# A helical minibinder against chicken RGS4

The starting design was an 82-residue minibinder that laid two helices against chicken Regulator of G-protein signaling 4 (RGS4). Nothing was tested at the bench; all structures and effects on binding are a model's predictions.

Target: MCKGLAALPATCLKSAKDMKHRLGVLLQKSDSCDYGSSQGKKEKVSSSQRVSQEEVKKWAESLENLIHHDRGLAAFRAFLKSEYSEENIEFWVSCEDYKKTKSPAKLSTKARKIYDEFISVQATKEVNLDSCTREKTSHNMLEPTLSCFDEAQRKIFTLMEKDSYRRFLKSPYLDLVSPPRAGCGPENCKRAHAHALDCNSNIISQCA

Starting design: PSPELRELIEEFEIRMRKLFLLFRRFNRSMEEQYERARRARDPEREYRELDRLLGAGMRRIDGLMAENEELAREIERAERRQ

This is the structural model for those sequences.
């Protein structure tokens, strides 16, 4: 019944292993790099990007609070990119924008774009929907309304809330936008800062 | 099938789709990220970042595969209990 899973892993990562080997060769030629040491502090965090402790506390209370704040959304998006799952938040945001559509004449075009990008099988940013929800959403495309993605959007929000959001709260990405606080443990201070700052800065500057 | 077994199977399907989609996204983006890094102003820095991201992605996929294998064993146990 579940035997197909056991057969997949041995070959699934061949392209990634080949790419890492290629990168290893390229990086050996540049032996002057402090690969291990570059986890040290190299930072350009501006004070205008800091968020109050009160706001960070609200983010920990609900995913909704997190993603309705510009800096919260940016931090969560960067975390999801590091887990190769940023399509989930992009879909959710696109559905919010869709529901703000004022022109009924534009609904069909906007709905088709969202469906093709996130829902259709083999879509470039396909989100994780069960076949029943995908089928219902496909049927809604015959005559799109403002609510045609509501069930899909709710299910993707729930997937993030039960999974990615909980990991985000434990991740260095949350610490990047909050002020340091007195009495923090070493884990919460220097080591987390070093990893998170370097990763987050690089991720944000690369993908924007 | 018992309610317990049905719930486990539904969870397994969700996790299998998650793994499949992650794997597909990871593979689709890999060459694009390499080409972007190669053309970057500082390619060596970008190669290091890509190497780190590939390592993280491979570890994420391995972790999900291990979780799915554990859930598959749990399903087998639940089937035997019927």
């Amino acid at each position: 019944m579940c035997k197909g899973l056991a057969a997949l892993p041995a070959t699934c990562l061949k392209s990634a292993k080949d790419m890492k080997h290629r990168l290893g060769v390229l990086l050996q030629k540049s032996d002057s790099c402090d690969y291990g040491s570059s986890q040290g502090k190299k930072e350009k965090v501006s004070s205008s990007q800091r968020v109050s402790q009160e706001e960070v506390k609200k983010w920990a209370e609900s995913l909704e609070n997190l993603i309705h704040h510009d800096r919260g959304l940016a931090a969560f998006r960067a975390f999801l990119k590091s887990e190769y799952s940023e399509e989930n938040i992009e879909f959710w945001v696109s559905c919010e924008d869709y529901k703000k559509t004022k022109s009924p004449a534009k609904l069909s075009t906007k709905a088709r774009k969202i469906y093709d990008e996130f829902i259709s099988v083999q879509a470039t940013k396909e989100v994780n929907l069960d076949s029943c929800t995908r089928e219902k959403t496909s049927h809604n495309m015959l005559e799109p309304t403002l609510s045609c993605f509501d069930e899909a959007q709710r299910k993707i929000f729930t997937l993030m809330e039960k999974d990615s959001y909980r990991r985000f709260l434990k991740s260095p990405y949350l610490d990047l936008v909050s002020p340091p606080r007195a009495g923090c443990g070493p884990e919460n201070c220097k080591r987390a800062h070093a990893h998170a700052l370097d990763c987050n800065s690089n991720i944000i500057s690369q993908c924007a | 099938p018992s309610p317990e077994l049905r719930e486990l199977i539904e969870e397994f399907e969700i996790r299998m789709r998650k793994l499949f989609l992650l794997f597909r996204r990871f593979n689709r983006s890999m060459e694009e990220q390499y080409e972007r890094a190669r053309r970057a102003r500082d390619p060596e820095r970008e190669y290091r970042e890509l190497d780190r991201l590939l390592g993280a992605g491979m570890r994420r996929i391995d972790g999900l595969m291990a979780e799915n294998e554990e859930l598959a064993r749990e399903i087998e146990r639940a089937e035997r209990r019927q």

Both helices rested on the target's N-terminal helical stretch, with binder F23 against target C12 and L13, and binder Y47 against target L23, L26 and L27. Helix 1 also reached a more polar patch around target E87, E126 and N128. Below, residues belong to the binder unless marked as the target's, and each variant was built on and compared with the best design so far.

Variant 1. N27->K + R45->N + E49->N. N27 grazed target C12, R45 had no steady partner, and E49 hydrogen-bonded to target N202. Predicted binding was essentially unchanged. The pose shifted and the new side chains made only glancing contacts, suggesting that the lost hydrogen bond mattered little.

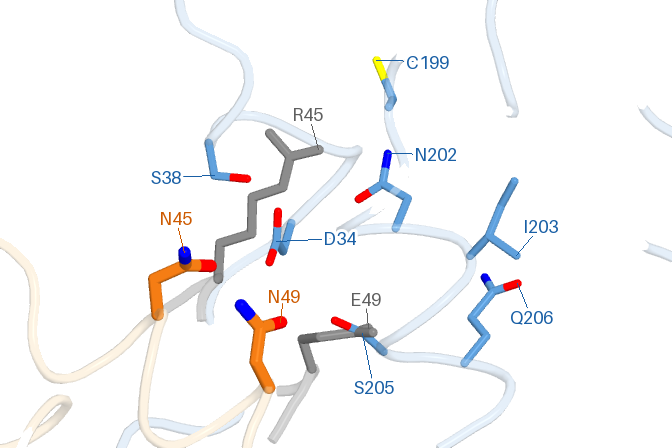
E49->N and R45->N near target D34, S38, N202 and S205, with old side chains gray, new ones orange and target residues blue. The close-ups each come from a single predicted structure, whose polar contacts are dashed; some don't hold up in repeat predictions, and the text doesn't count them.

Variant 2. R45->T + D51->Y + R60->K. On helix 2, R45 was free, D51 formed a salt bridge with target K20, and R60 sat near the like-charged target R167. The variant performed about as well as the start in silico. T45 met target K42, Y51 lay against target K20, L23 and G24, and K60 paired with target E83. These contacts may simply have offset the lost bridge.

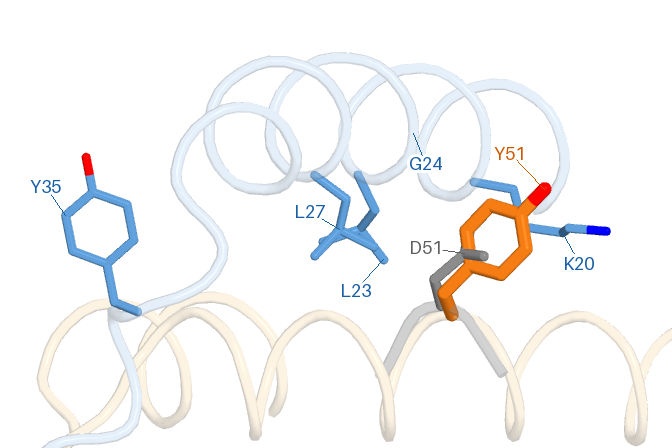
D51->Y beside target K20, L23 and G24.

Variant 3. F12->V + R28->L + R45->Y. F12 brushed target C2, R28 skimmed target Q122 to T124, and R45 had no partner. By the model, this variant was probably less likely to bind. L28 rested on target T124 and Y45 hydrogen-bonded to target N202, but packing on target E87 and M19 was lost elsewhere, perhaps outweighing both.

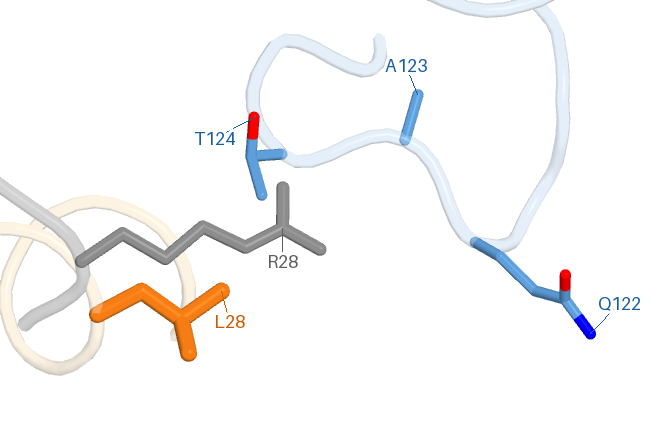
R28->L next to target Q122, A123 and T124.

Variant 4. E31->I + G55->E + N68->Y. Of the old residues, only G55 reached the target, lightly at K20. Predicted binding was reduced. The binder took a different pose, with I31 against target L5. New hydrophobic surface may have encouraged a poorer arrangement.

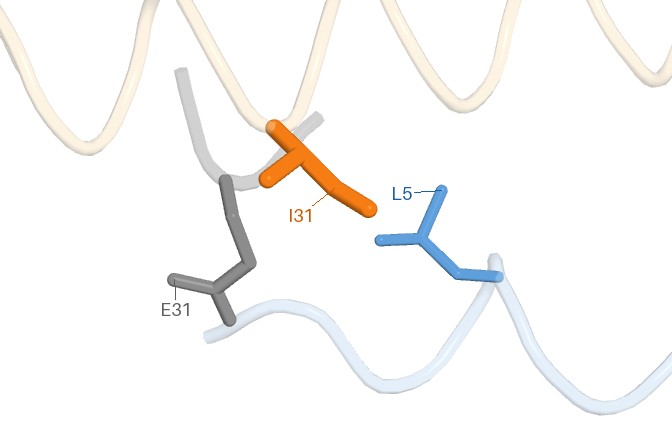
E31->I near target L5, with the old binder laid onto the new pose.

Variant 5. Q33->I + E44->S + E46->N. E44 hydrogen-bonded to target S30, while the other two made no lasting contact. There was no clear predicted gain or loss. The pose changed and none of the new residues engaged the target, so the bond to target S30 looked dispensable.

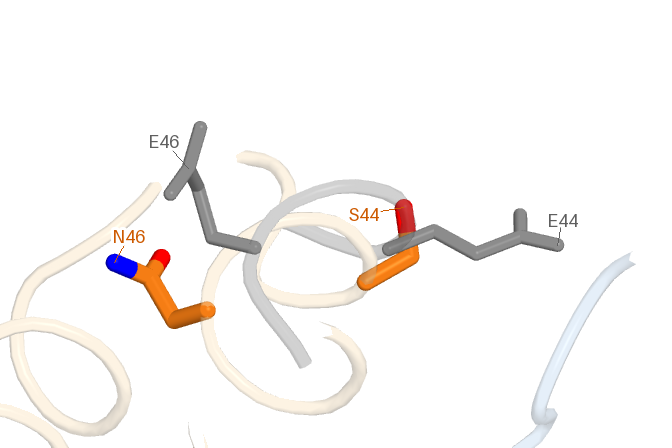
E44->S and E46->N, with the old binder superimposed on the new pose.

Variant 6. F12->Y + K18->E + Y34->L. F12 grazed target C2; K18 bridged to target D163 but lay near target R167; Y34 spread over target M19, R22, L23 and L26. Predicted binding was greatly improved, and this became the best design so far. Y12 settled against target C2, E18 hydrogen-bonded to target N128, and L34 kept only target M19. The charge reversal plausibly relieved repulsion from target R167, and leucine may have fitted the helix face more easily than tyrosine, though the three effects could not be separated.

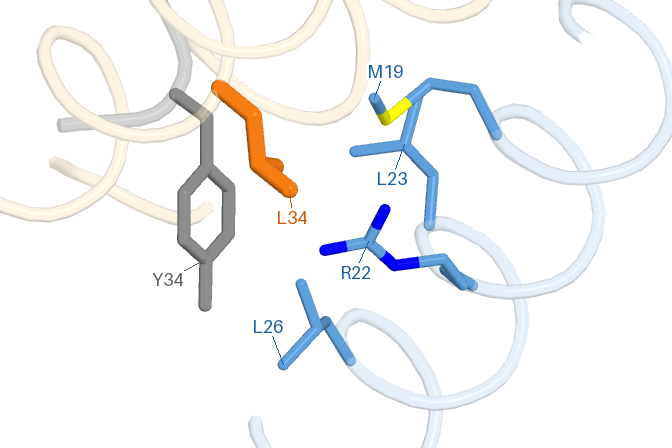
Y34->L facing target M19, R22, L23 and L26.

Variant 7. E13->N + G55->D + E76->R. Neither glutamate had a steady partner, and G55 just reached target K20. The set was expected neither to help nor to hurt, and was not kept. D55 formed a salt bridge with target K20, but such pairs often barely repay the cost of shedding water.

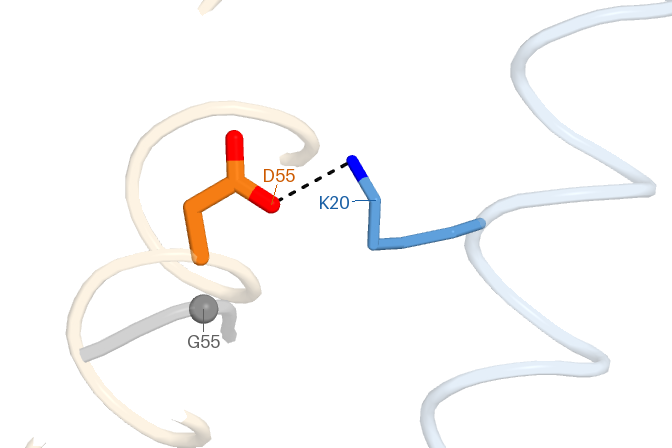
G55->D beside target K20.

Variant 8. I14->V + F23->M + N68->Q. The I14 backbone hydrogen-bonded to target N128, F23 nestled against target L8, P9 and C12, and N68 was free. The result was a probable predicted loss. V14 and M23 kept those partners and Q68 reached target L5, but E18 lost its bond to target N128. Flexible methionine may also have been a poor substitute for a rigid ring.

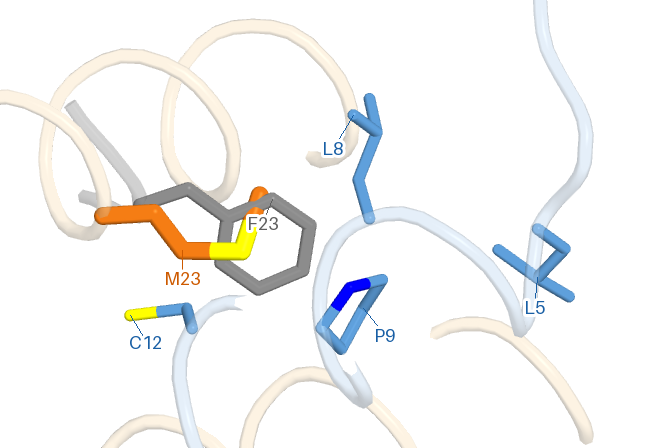
F23->M among target L5, L8, P9 and C12.

Variant 9. R15->N + L21->R + Y47->R. R15 brushed target D163, L21 lay on target E126 and N128, and Y47 covered target L23, L26 and L27. This variant underperformed badly in silico. In a shifted pose, R21 gained a salt bridge with target E87, while R47 left the leucines for target S30 and S32. Uncovering that hydrophobic patch was a likely cost, although R21 may also have disturbed the fit.

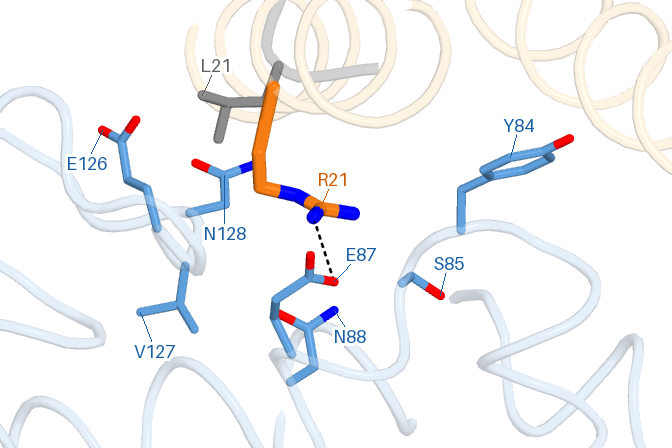
L21->R near target S85, E87, E126 and V127, with the old binder laid onto the new pose.

Variant 10. E13->N + L22->M + L54->Y. E13 was unengaged, L22 touched target Y84, and L54 leaned on target M19 and K20. The variant outperformed the best design so far in silico and took its place. The pose shifted, M22 met target E83, and Y54 spanned target A16, M19, K20 and L23, hydrogen-bonding to the backbone of that alanine. Tyrosine's mix of packing and polar anchoring offered a plausible explanation, but M22 could have contributed; N13 still had no partner.

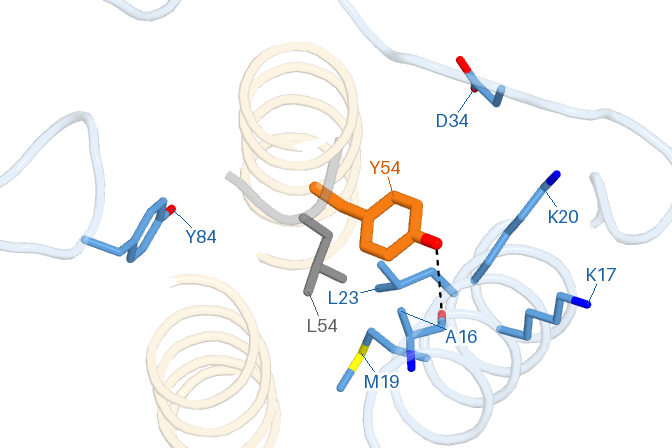
L54->Y alongside target A16, M19, K20 and L23.

Variant 11. D51->L + L53->E + E76->R. D51 now rested on target L27, L53 grazed target Y84, and E76 was free. Predicted binding stayed about level. L51 contacted target L23, L27, D34 and Y35, and E53 hydrogen-bonded to target Y84. Losses elsewhere, including Y54's contact with target M19, may have cancelled any benefit.

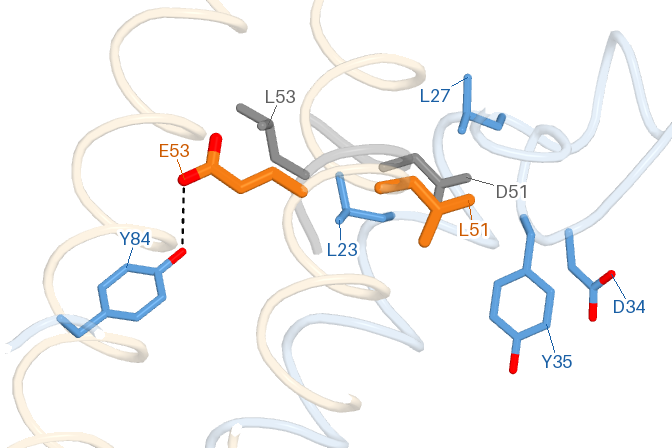
D51->L and L53->E with target L23, L27, Y35 and Y84.

Variant 12. F20->G + L53->E + G55->D. F20 sat against target P9 and C12, L53 skimmed target Y84, and G55 had no steady contact. By the model, the variant was about as likely to bind as its parent. G20 kept only faint contacts, while E53 bonded to target Y84 and D55 paired with target K20. Either the ring contributed little or the polar contacts compensated for it.

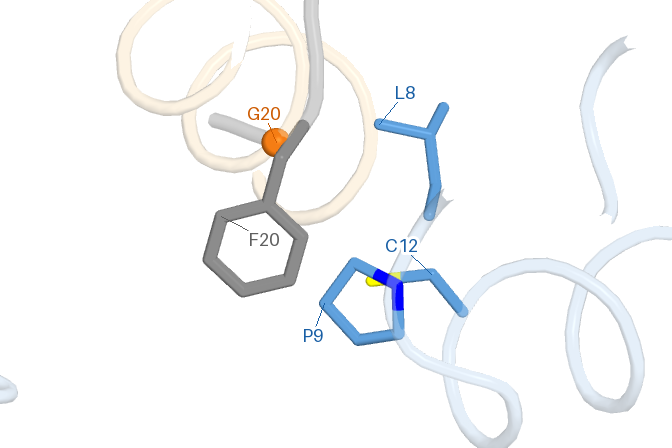
F20->G opposite target L8, P9 and C12.

Variant 13. I14->S + R52->E + M65->L. I14 bonded to target N128, R52 brushed target S37 and Q39, and M65 touched target L5. No real predicted gain or loss followed. L65 met target G4, E52 had no partner, and S14 retained the bond to target N128. That bond came from the binder's backbone, which probably explained why serine could serve.

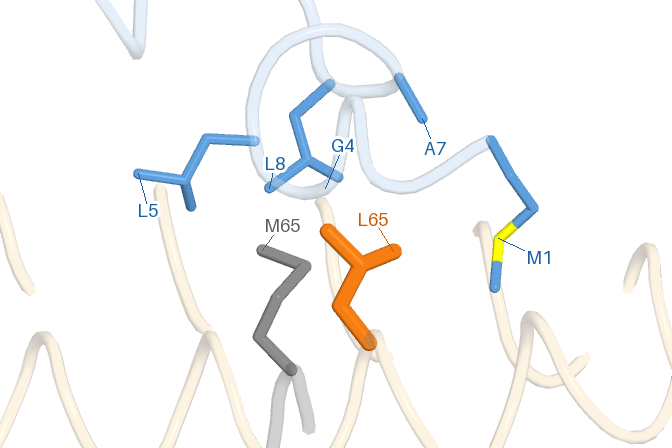
M65->L near target G4, L5 and L8.

Variant 14. R24->E + D51->L + R60->L. R24 and R60 formed salt bridges with target E126 and E83 respectively, and D51 lay on target L27. The predicted loss was large. The model could not place the binder reliably, so no new contacts could be read. Because D51->L had been tolerated in variant 11, and E24 would put acid against acid, the charge reversal was the leading suspect.

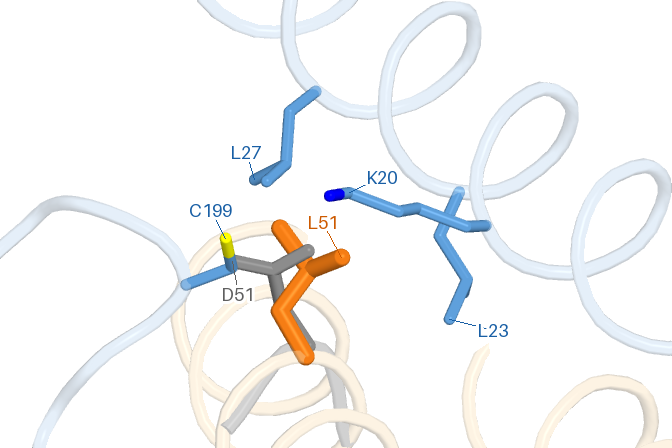
D51->L near target K20, L23 and L27, with the old binder overlaid on the new pose.

Variant 15. L53->D + M65->Y + E69->Y. M65 contacted target L5, while L53 and E69 only grazed target Y84 and C2 respectively. In silico, the variant roughly matched the best design so far. The pose shifted and Y65 met target L8 and I203, while D53 and Y69 found no steady partner. This end of the interface seemed able to rearrange at little cost.

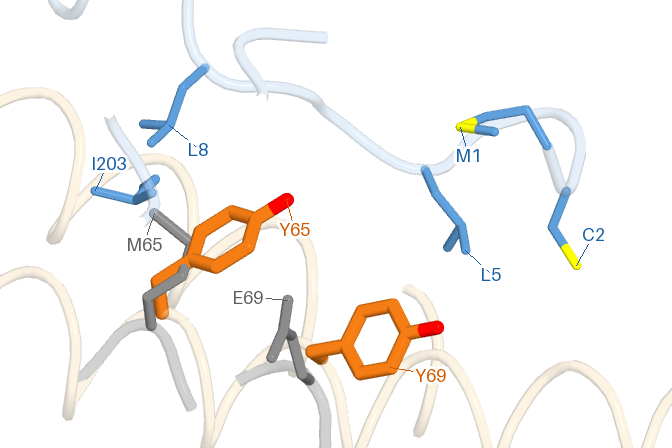
M65->Y and E69->Y with target C2, L5, L8 and I203.

Variant 16. Y12->H + D51->L + E76->R. By now Y12, like E76, lacked a steady contact; D51 touched target L27. Predicted binding was probably reduced. L51 reached target L23, L27, D31 and S32, while H12 and R76 stayed unengaged. Variant 11 had shared two of these replacements, pointing to H12 or the absence of E53, but the contacts gave no clear explanation.

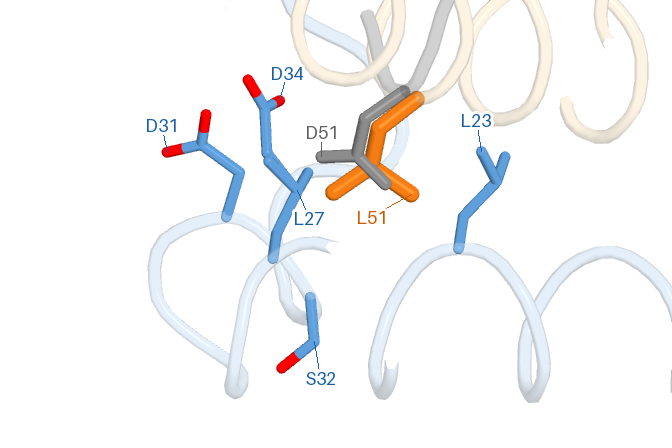
D51->L beside target L23, L27, D31 and S32.

Variant 17. G55->D + R60->L + E79->L. G55 and E79 were free, and R60 paired with target E83. The model judged this variant more likely to bind, and all three replacements were carried forward. D55 bridged to target K20, L60 stayed against target E83 without the charge pair, and L79 made no steady contact. G55->D had appeared in two neutral variants, hinting that the others mattered; L60 may have helped by removing positive charge near target R167.

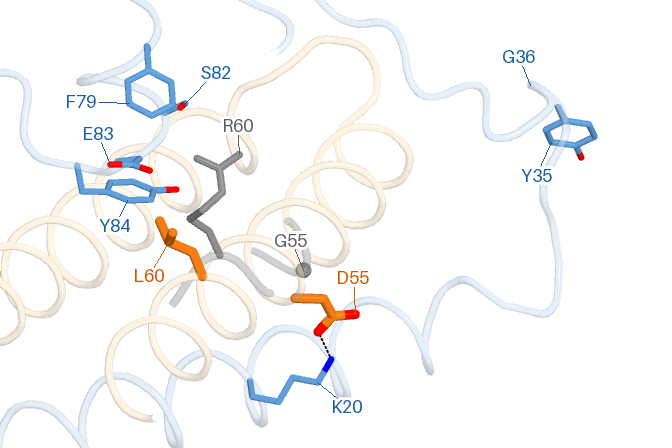
R60->L and G55->D with target K20, S82, E83 and Y84.

Variant 18. L19->V + R28->Y + R45->N. L19 pressed against target L8, R28 hydrogen-bonded to the backbone of target T124, and R45 was unpaired. Predicted binding was sharply reduced. The shorter V19 scarcely reached target L8, and neither Y28 nor N45 engaged the target. Both the loosened packing and the missing hydrogen bond could have been responsible.

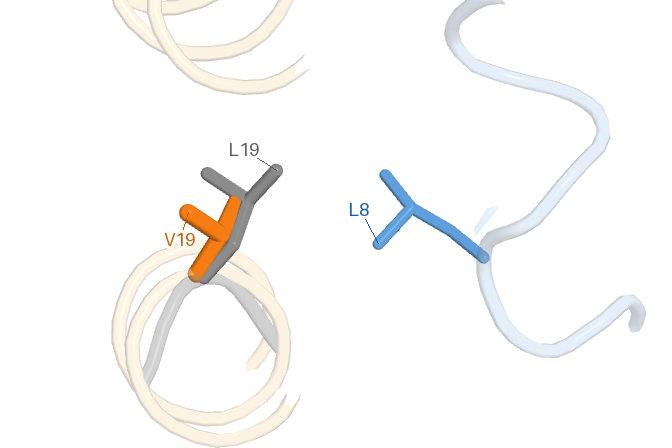
L19->V next to target L8.

Variant 19. M16->L + F23->Y + R28->L. M16 brushed target A7 and L8, F23 sat among target L8, C12, L13 and A16, and R28 held the backbone of target T124. This combination was expected to hurt. L16 met target A7, and Y23 kept the ring's partners while bonding to the backbone of target C12, but L28 lost the loop. Every variant lacking R28 had probably or clearly underperformed in silico, implicating that arginine, though it was never replaced alone.

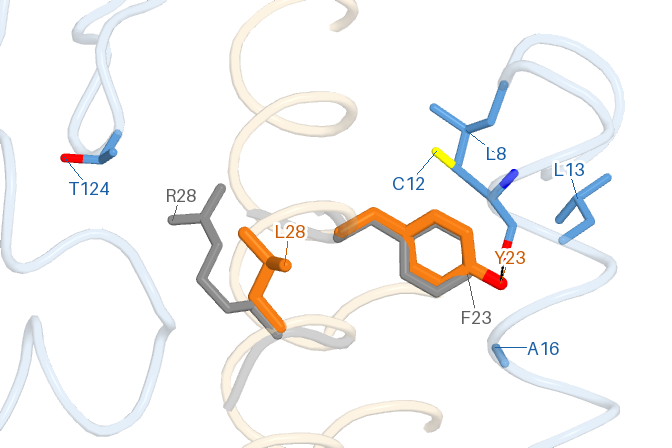
F23->Y and R28->L with target L8, C12, L13, A16 and T124.

The best design overall was variant 17, which by the model was far more likely to bind than the start. It carried F12->Y + E13->N + K18->E + L22->M + Y34->L + L54->Y + G55->D + R60->L + E79->L.

Final design: PSPELRELIEEYNIRMRELFLMFRRFNRSMEEQLERARRARDPEREYRELDRLYDAGMRLIDGLMAENEELAREIERALRRQ

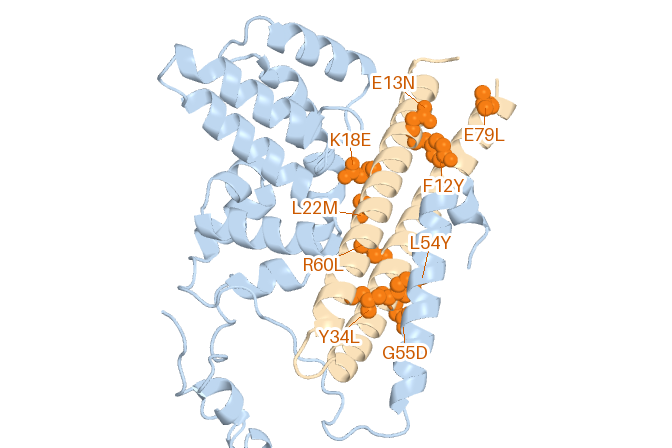
The final complex, with the target pale blue, the binder pale orange and side chains that differ from the start as orange spheres.

Against this target, the predictions favor a binder that serves two surfaces. Along the target's N-terminal helical stretch, they favor fitted hydrophobic side chains: leucine at binder positions 19 and 34, phenylalanine at 23, and tyrosine at 47 and 54, with nearby aspartates to meet target K20. At the polar patch, they favor arginines at binder positions 24, 25 and 28, facing target E126, E87 and the T124 backbone, along with glutamate at binder position 18 to hydrogen-bond to target N88 and N128. Nonpolar side chains suit binder positions 21, 22 and 60 in the best model.

The predictions argue against an acid at binder position 24, losing the arginine at 28, shortening 19, or placing arginines at 21 and 47. Because replacements came in threes, each of these preferences is an inference. Extra contacts often brought no predicted gain, so the safer course is to preserve both the hydrophobic packing and the polar anchors before adding more.